# Nanobody design against a Bacteroidota response regulator

The target was a response regulator from Bacteroidota, possibly a single domain of it.

Target sequence: MKKIAVLDDDLVVLEILEVALGNLYEVKLFDHPNKLISYLDNELPDLIVMDYLLHEKNGDLISKQIKENPVTNHIPIIMFSASILKPEIIENSKCDAYIAKPFDLAELENTIAHHLQNHS

Starting nanobody, numbered sequentially along the chain: EVQLVESGGGLVQAGGSLRLSCAASGFTFPIYAMTWYRQAPGKEREWVAAIFSDGSIYYADSVKGRFTISRDNSKNTVYLQMNSLKPEDTAVYYCNVVEQPSPNTYVFYWGQGTQVTVSS

Predicted structure:
């Protein structure tokens, strides 16, 4: 069973995503960037879902650390945001996919499945 | 399967010109944006030029007036015409393509890069 790490500081969002994805995947939840980074020192998920606002509040450092580490740089990152994709986000992005709200859970599920297939 | 093939790199003297190409294939959804990035040895990857599906074009300040991005939609190919090259333009140049499977979803693809070396 593929393992999905989810980073969001909104605990309600984490619970919703655990329920929505938990039937297909082993879901690991993180409410703080430091917990995710510590987890990555010991275990490797198959994919990371990350709140873009939380990433931006951390100076774009979370995805940079992941992508610069040869051990973790292969892990796909999906970012999830209220903002539609803009030129500056493309400039600053370290992610493989970006999903703007509003969206339904089927879009997230399809995007996850797509990136897990491409990393086999 | 999605493929991005960069070409046109090489060795050129300062003041010279090169034209990079990135041929994109295997996409099933509309292409939202095509972007050139570059990474010099020991430095972070930086954005260079972008062209969006609405025709909008953006350049990094360091290349404005010297580089021109263009696109051939019939071939799904983006070009970077690089004039008045300087030694500081020496880098691996990467093509990035943003596919838009739905109005709220953006998927990023990266090429393997093409080396540009500018000798003084």
């Amino acid at each position: 069973m593929k393992k999905i790490a989810v980073l969001d500081d909104d605990l309600v969002v984490l619970e919703i995503l655990e329920v929505a994805l938990g039937n297909l995947y082993e879901v690991k939840l993180f409410d703080h960037p430091n917990k995710l980074i510590s987890y990555l020192d010991n275990e490797l998920p198959d994919l990371i879902v990350m709140d873009y606002l939380l990433h931006e509040k951390n100076g774009d450092l979370i995805s940079k650390q992941i992508k610069e580490n040869p051990v973790t740089n292969h892990i796909p990152i999906i970012m999830f945001s209220a903002s539609i994709l803009k030129p500056e986000i493309i400039e600053n992005s370290k992610c493989d996919a970006y999903i703007a709200k509003p969206f339904d859970l089927a879009e997230l599920e399809n995007t996850i499945a797509h990136h897990l297939q491409n990393h086999s | 399967e999605v493929q991005l093939v960069e070409s046109g790199g090489g060795l050129v003297q300062a003041g010279g010109s090169l034209r990079l190409s990135c041929a994109a294939s295997g996409f099933t959804f509309p292409i939202y944006a095509m972007t050139w990035y570059r990474q010099a040895p020991g430095k972070e990857r930086e954005w260079v030029a972008a062209i969006f599906s609405d025709g909008s074009i953006y350049y990094a300040d360091s290349v404005k007036g010297r580089f021109t991005i263009s696109r051939d939609n019939s071939k799904n190919t983006v070009y970077l015409q690089m004039n008045s090259l300087k030694p500081e333009d020496t880098a691996v140049y990467y093509c990035n393509v943003v596919e838009q499977p739905s109005p709220n979803t953006y998927v990023f693809y990266w090429g393997q890069g093409t080396q540009v070396t500018v000798s003084s």

All structures and outcomes here come from computed predictions, and no affinity was measured.

## 1. F108P

F108P in the binder's CDR3 scored far below the starting design, which remained the reference, or best design so far. Phe108 had packed against target Leu85, Cys95 and Asp96 and made a backbone hydrogen bond with Asp96. The variant had no reliable pose, perhaps because proline lacks the backbone NH used in such pairing.

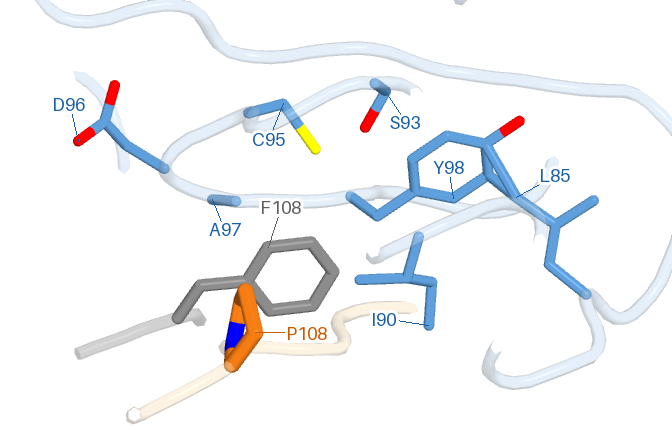
F108P near target Leu85, Cys95 and Asp96, with the old side chain gray, the new one orange and target residues blue. In every panel, a dashed line is a polar contact in that particular model; the discussion ignores those that don't recur across predictions.

## 2. T105V

Predicted affinity was higher with T105V in CDR3, and this variant became the reference. Thr105 had only grazed the target, whereas Val105 packed against target Ile99, Glu107 and Thr111. Swapping a hydroxyl for a methyl probably suited this partly nonpolar spot between strand and helix. Binder Asn104 also gained a hydrogen bond to target Glu107, and binder Val107 reached target His115.

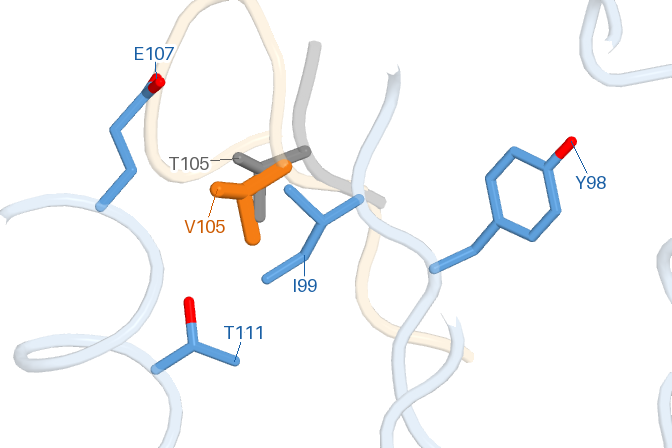
T105V beside target Ile99, Glu107 and Thr111.

## 3. A50M, S102P, F108W

Together, A50M in CDR2 and S102P and F108W in CDR3 scored far below the reference. Ala50 had brushed target Pro87, Ser102 had hydrogen-bonded to target Glu107, and Phe108 had lain against target Leu85, Ile90, Cys95, Asp96 and Tyr98. The combination added bulk and removed a hydroxyl, but without a dependable pose no single mutation could be blamed.

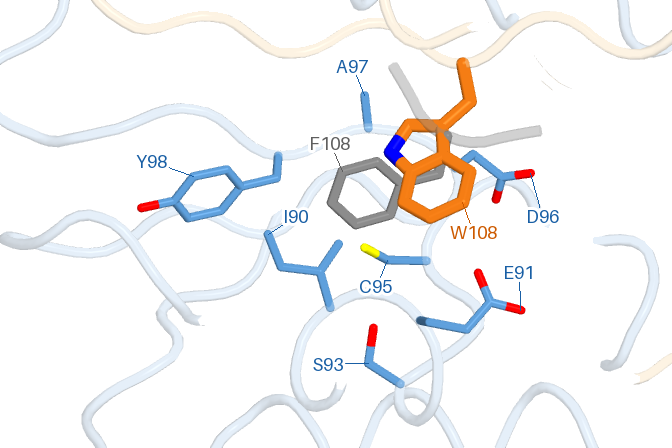
F108W near target Ile90, Cys95, Asp96 and Tyr98.

## 4. Y106N

Y106N in CDR3 made the modelled interaction much weaker. Tyr106 had packed on target Leu85 and Tyr98 while its backbone paired with that of Tyr98. The variant could not be placed with confidence; a small polar amide was probably a poor cover for these hydrophobic side chains.

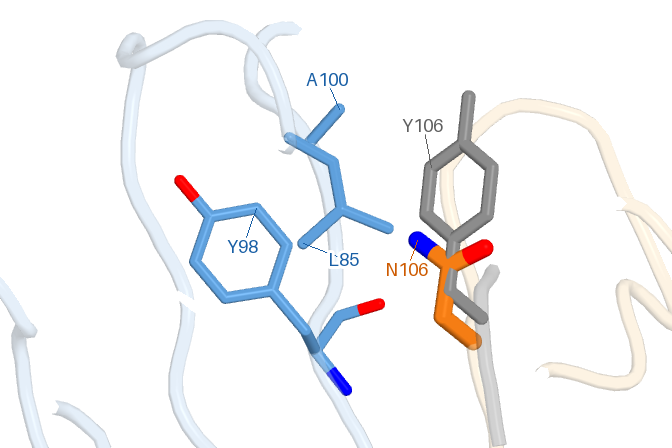
Y106N laid onto the earlier design's pose, beside target Leu85 and Tyr98.

## 5. Y106L

Y106L was far inferior by the score. Leu106 kept the backbone bond to target Tyr98 but packed on target Ile84 and Ile89 instead of Leu85 and Tyr98. The pose shifted, and binder Tyr32, Tyr37 and Phe52 lost their packing on target Leu85, Glu91 and Pro87, respectively. Hydrophobicity alone seemed insufficient here, suggesting that tyrosine's shape mattered.

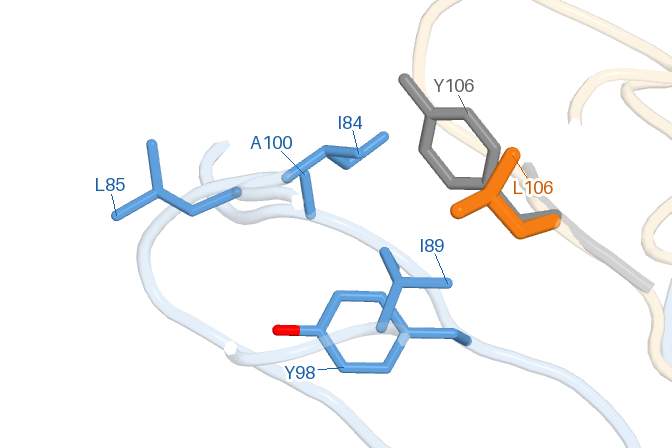
Y106L among target Ile84, Leu85, Ile89 and Tyr98.

## 6. F108W

With F108W alone, predicted affinity was much lower. Trp108 retained the backbone bond to target Asp96 and the contact with Tyr98, but traded packing on Leu85, Ile90, Cys95 and Asp96 for Ile89 and Ala97. The indole was probably too large to sit where the phenyl ring had.

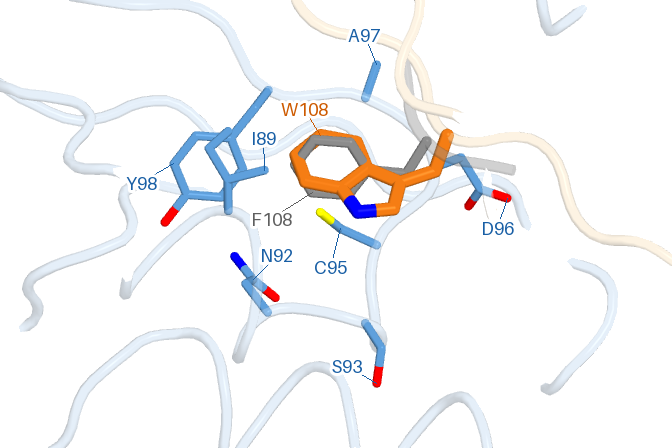
F108W near target Ile89, Asp96, Ala97 and Tyr98.

## 7. V105G

V105G scored far below the reference. Glycine removed the side chain that had rested on target Ile99, Glu107 and Thr111, and no credible pose emerged. Both the lost packing and a more flexible CDR3 backbone may have contributed.

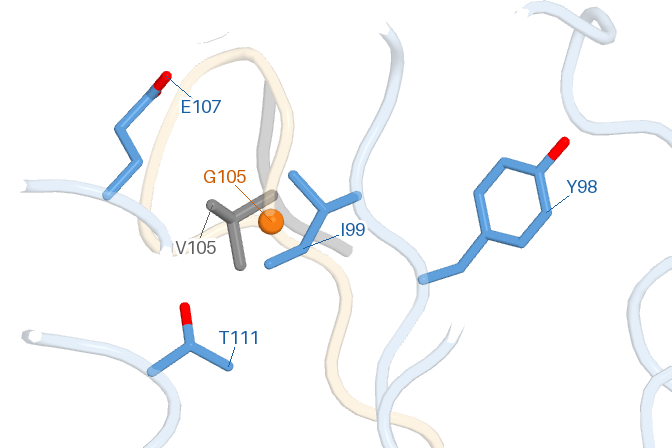
V105G laid onto the earlier design's pose, beside target Ile99, Glu107 and Thr111.

## 8. P103L, V105G, Y106R

The modelled interaction became much weaker with P103L, V105G and Y106R in CDR3. Pro103 had only skimmed target Glu107, but Val105 and Tyr106 had both been packed against the target. The pose was unreliable. Since V105G had already scored far lower alone, this step said little about the other two mutations.

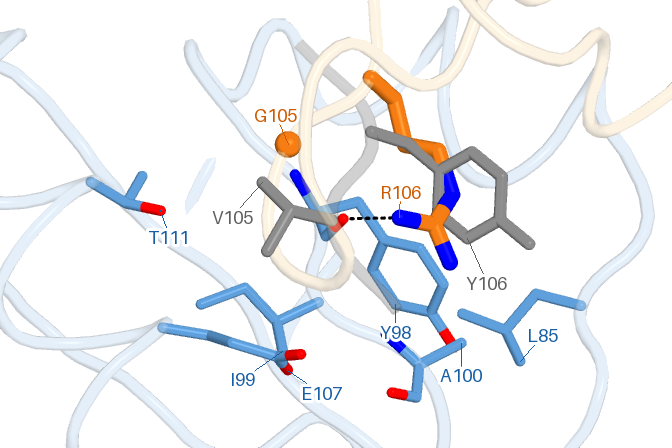
Y106R and V105G near target Leu85, Tyr98, Ile99, Glu107 and Thr111.

## 9. N104D

N104D in CDR3 gave a much lower predicted affinity. Asn104 had paired with the backbone of target Ala100 and hydrogen-bonded to target Glu107 and the Pro102 backbone. The variant had no trustworthy pose. Aspartate is similar in size, but loses the amide's hydrogen-bond donor and would put a negative charge beside Glu107, a plausible cause.

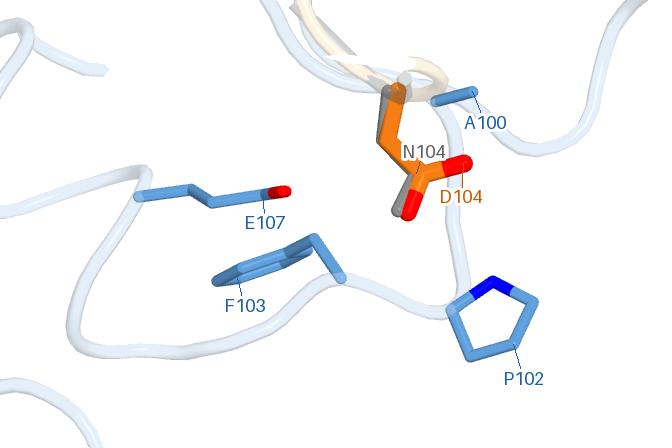
N104D near target Ala100, Pro102 and Glu107.

## 10. Y32V

Y32V in CDR1 was inferior by the score. Tyr32 had packed on target Leu85, while Val32 made no lasting contact with the target. Valine was probably too short to reach the leucine.

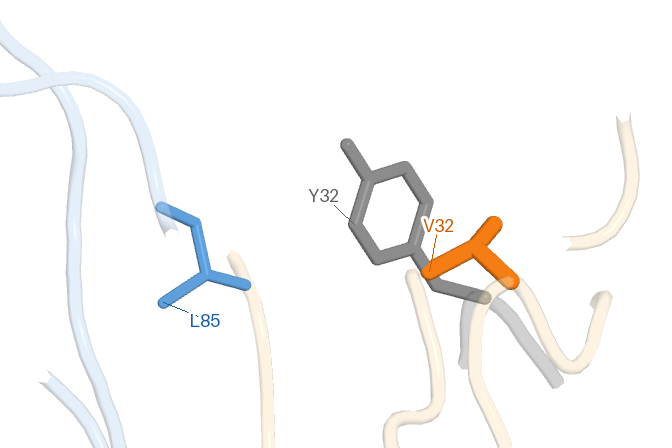
Y32V beside target Leu85.

## 11. F108V

F108V strengthened the modelled interaction and was carried into the reference. Val108 gave up target Leu85 and Cys95 but kept its packing on Ile90, Asp96 and Tyr98, along with the backbone bond to Asp96. Elsewhere, binder Val98 met target Leu85, binder Thr35 met target Pro87, and the backbone of binder Trp47 hydrogen-bonded to target Glu91. A compact side chain that favors strand geometry may have let the surfaces settle closer.

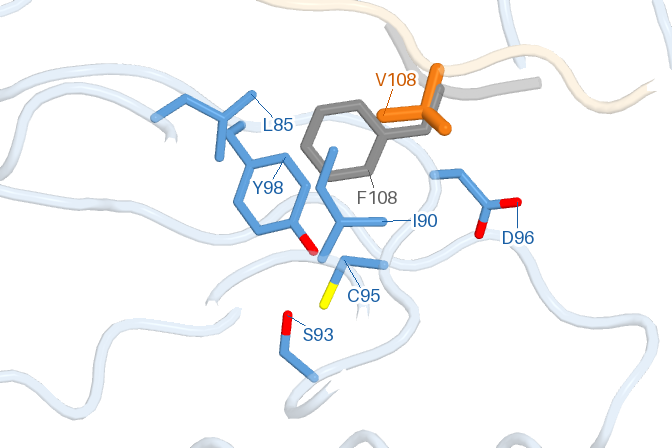
F108V among target Leu85, Ile90, Asp96 and Tyr98.

## 12. Y106D

Predicted affinity was far lower with Y106D. The ring that had covered target Leu85 and Tyr98 gave way to a short carboxylate, and the model found no convincing pose. As with asparagine and leucine, losing the ring was the likely problem, here compounded by a charge on a nonpolar patch.

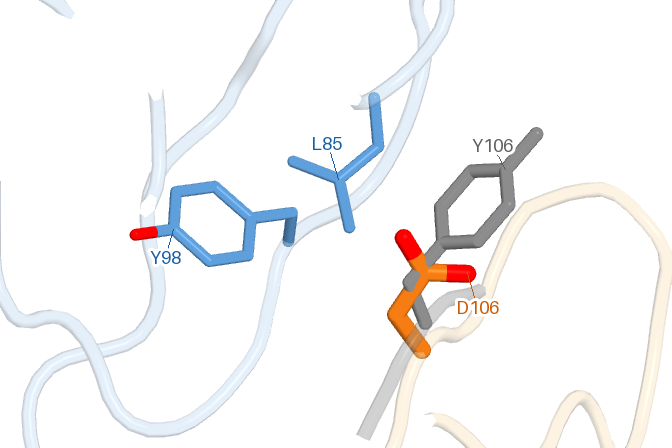
Y106D laid onto the earlier design's pose, beside target Leu85 and Tyr98.

## 13. F52G, V105N, Y106N

F52G in CDR2, combined with V105N and Y106N, scored far below the reference. The original side chains had packed on target Pro87 (Phe52), Glu107 and Thr111 (Val105), and Leu85 and Tyr98 (Tyr106). The variant lost this nonpolar surface and had no reliable placement. Y106N might have been enough to explain the drop, given step 4.

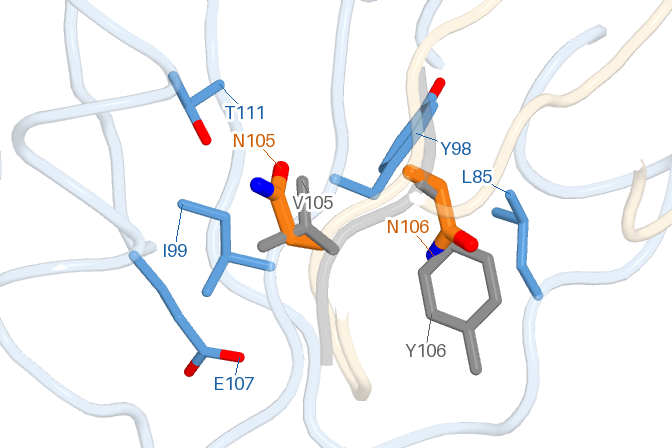
Y106N and V105N laid onto the earlier design's pose, near target Leu85, Tyr98, Glu107 and Thr111.

## 14. V107I

V107I in CDR3 scored above the reference and replaced it. Val107 had packed on target His115, and Ile107 touched both His114 and His115. The extra carbon apparently extended its reach along the target helix while preserving a branched shape.

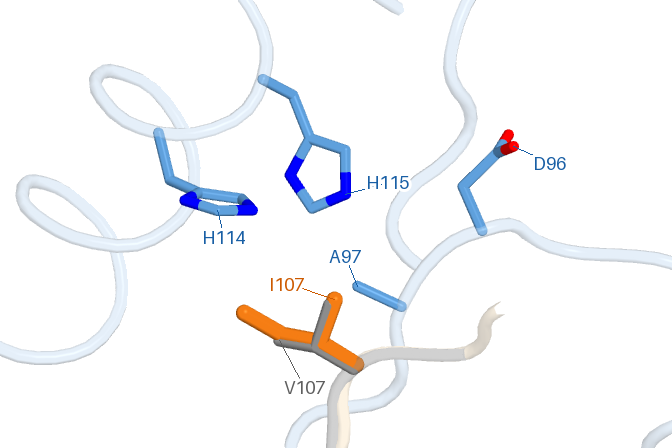
V107I beside target His114 and His115.

## 15. N104R

N104R made the modelled interaction much weaker. Arg104 preserved the bonds to the backbones of target Ala100 and Pro102, added packing on target Phe103 and Glu107, and turned the hydrogen bond with Glu107 into a salt bridge. These favorable-looking contacts did not explain the outcome. Taken with N104D, the result suggested a preference for a small, neutral amide over either charge.

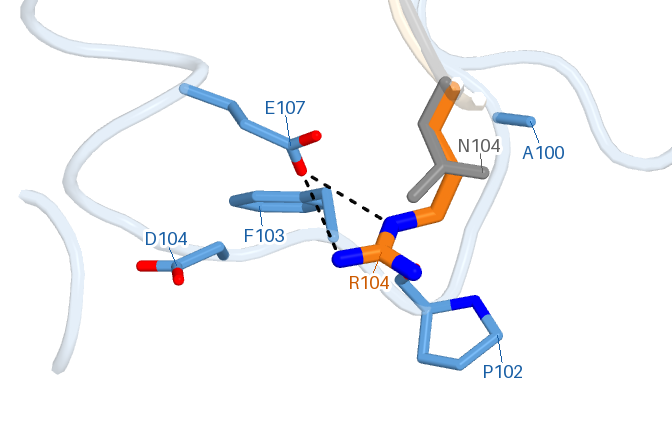
N104R near target Ala100, Pro102, Phe103 and Glu107.

## 16. V108P

Predicted affinity was lower with V108P. Pro108 still touched target Asp96 and Tyr98 but lost Ile90 and the backbone bond to Asp96, consistent with proline's missing NH. Binder Tyr32 and Val98 also came off target Leu85, and binder Tyr37 off target Ile90. New contacts from binder Ser102 and Asn104 around target Glu107 and Phe103 evidently did not compensate.

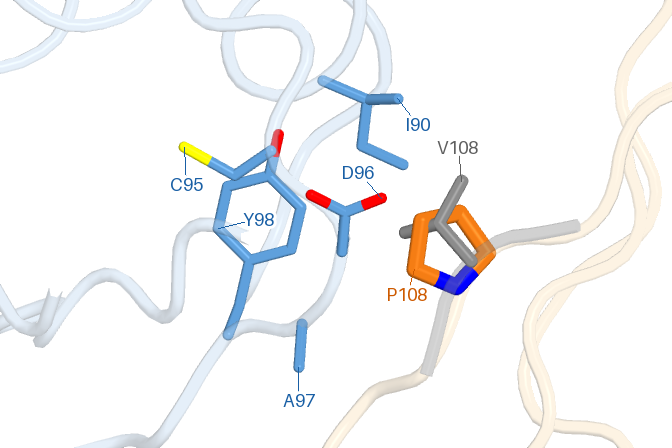
V108P near target Ile90, Asp96 and Tyr98.

## 17. N104R, Y106F, V108L

The combination of N104R, Y106F and V108L was far inferior by the score. Arg104 again formed a salt bridge with target Glu107, and Phe106 kept tyrosine's contacts. Leu108 held the backbone bond to target Asp96 but packed only on Tyr98. The pose shifted, separating binder Thr35, Trp47 and Tyr109 from target Pro87, Glu88 and His114, respectively. With N104R already costly alone, the effects of the other mutations remained unresolved.

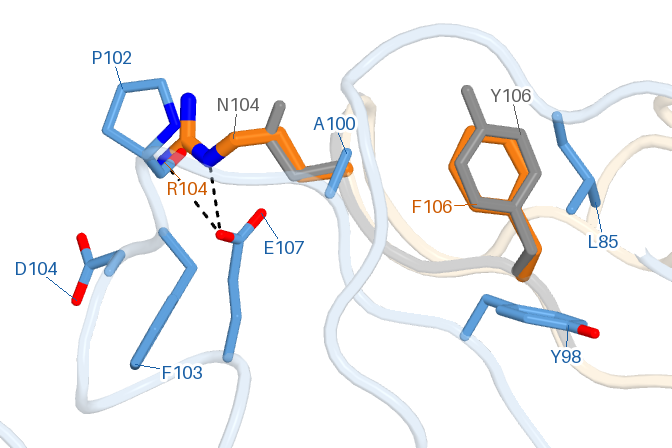
N104R and Y106F near target Leu85, Tyr98, Ala100 and Glu107.

## 18. A33L, S102T, I107T

Predicted affinity was higher with A33L in CDR1 plus S102T and I107T in CDR3, and all were kept. Leu33 packed on target Pro87, where alanine had made no steady contact. Thr102 preserved serine's hydrogen bond to target Glu107 and added packing on it. Thr107 only grazed the histidines that isoleucine had packed against. Binder Asn104 shifted its packing from target Ala100 to Glu107, and binder Val105 regained target Ile99. New packing may have outweighed what was lost, but none of these mutations was tested alone.

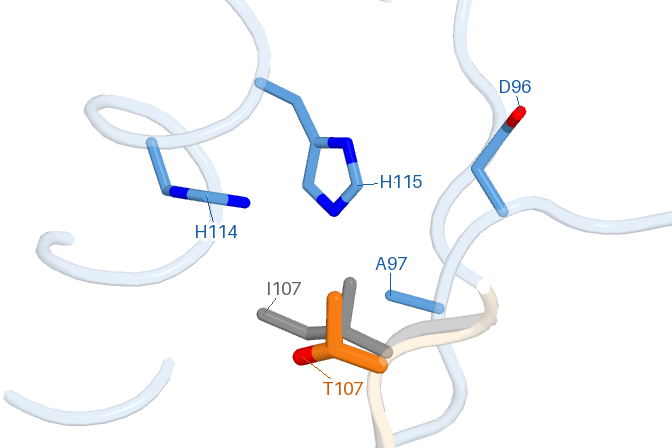
I107T near target Asp96, Ala97, His114 and His115.

## The best design

The design from step 18 was the best overall, scoring far above the start with a confidently predicted interface. It differed from the start by A33L, S102T, T105V, V107T and F108V.

Final sequence: EVQLVESGGGLVQAGGSLRLSCAASGFTFPIYLMTWYRQAPGKEREWVAAIFSDGSIYYADSVKGRFTISRDNSKNTVYLQMNSLKPEDTAVYYCNVVEQPTPNVYTVYWGQGTQVTVSS

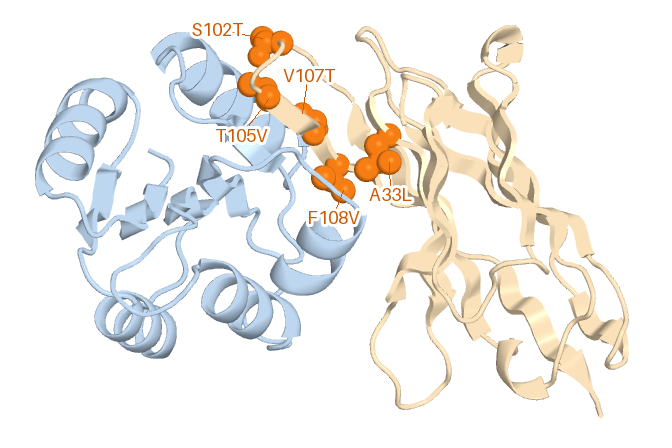
The final complex, with the target pale blue, the binder pale orange and side chains that differ from the start as orange spheres.

## What the target wants

The predictions favored a CDR3 running along the target's strand, with the backbones of binder residues 104, 106 and 108 bonded to target Ala100, Tyr98 and Asp96. The preferred side chains were asparagine at 104, donating to target Glu107; valine at 105, against target Ile99; tyrosine at 106, over target Leu85 and Tyr98; and a compact valine at 108, against target Ile90. Binder position 107 was less clear: isoleucine scored above valine, yet the best design carried threonine.

Around this core, the models favored binder Tyr32 reaching target Leu85. The best design also placed binder Leu33, Thr35, Tyr37 and Trp47 on the target helix spanning Pro87 to Glu91, and binder Thr102 on target Glu107, though their separate contributions were not established.

The predictions argued against a charge at binder position 104, glycine at 105, nonaromatic replacements at 106, proline or tryptophan at 108, and shortening Tyr32 to valine.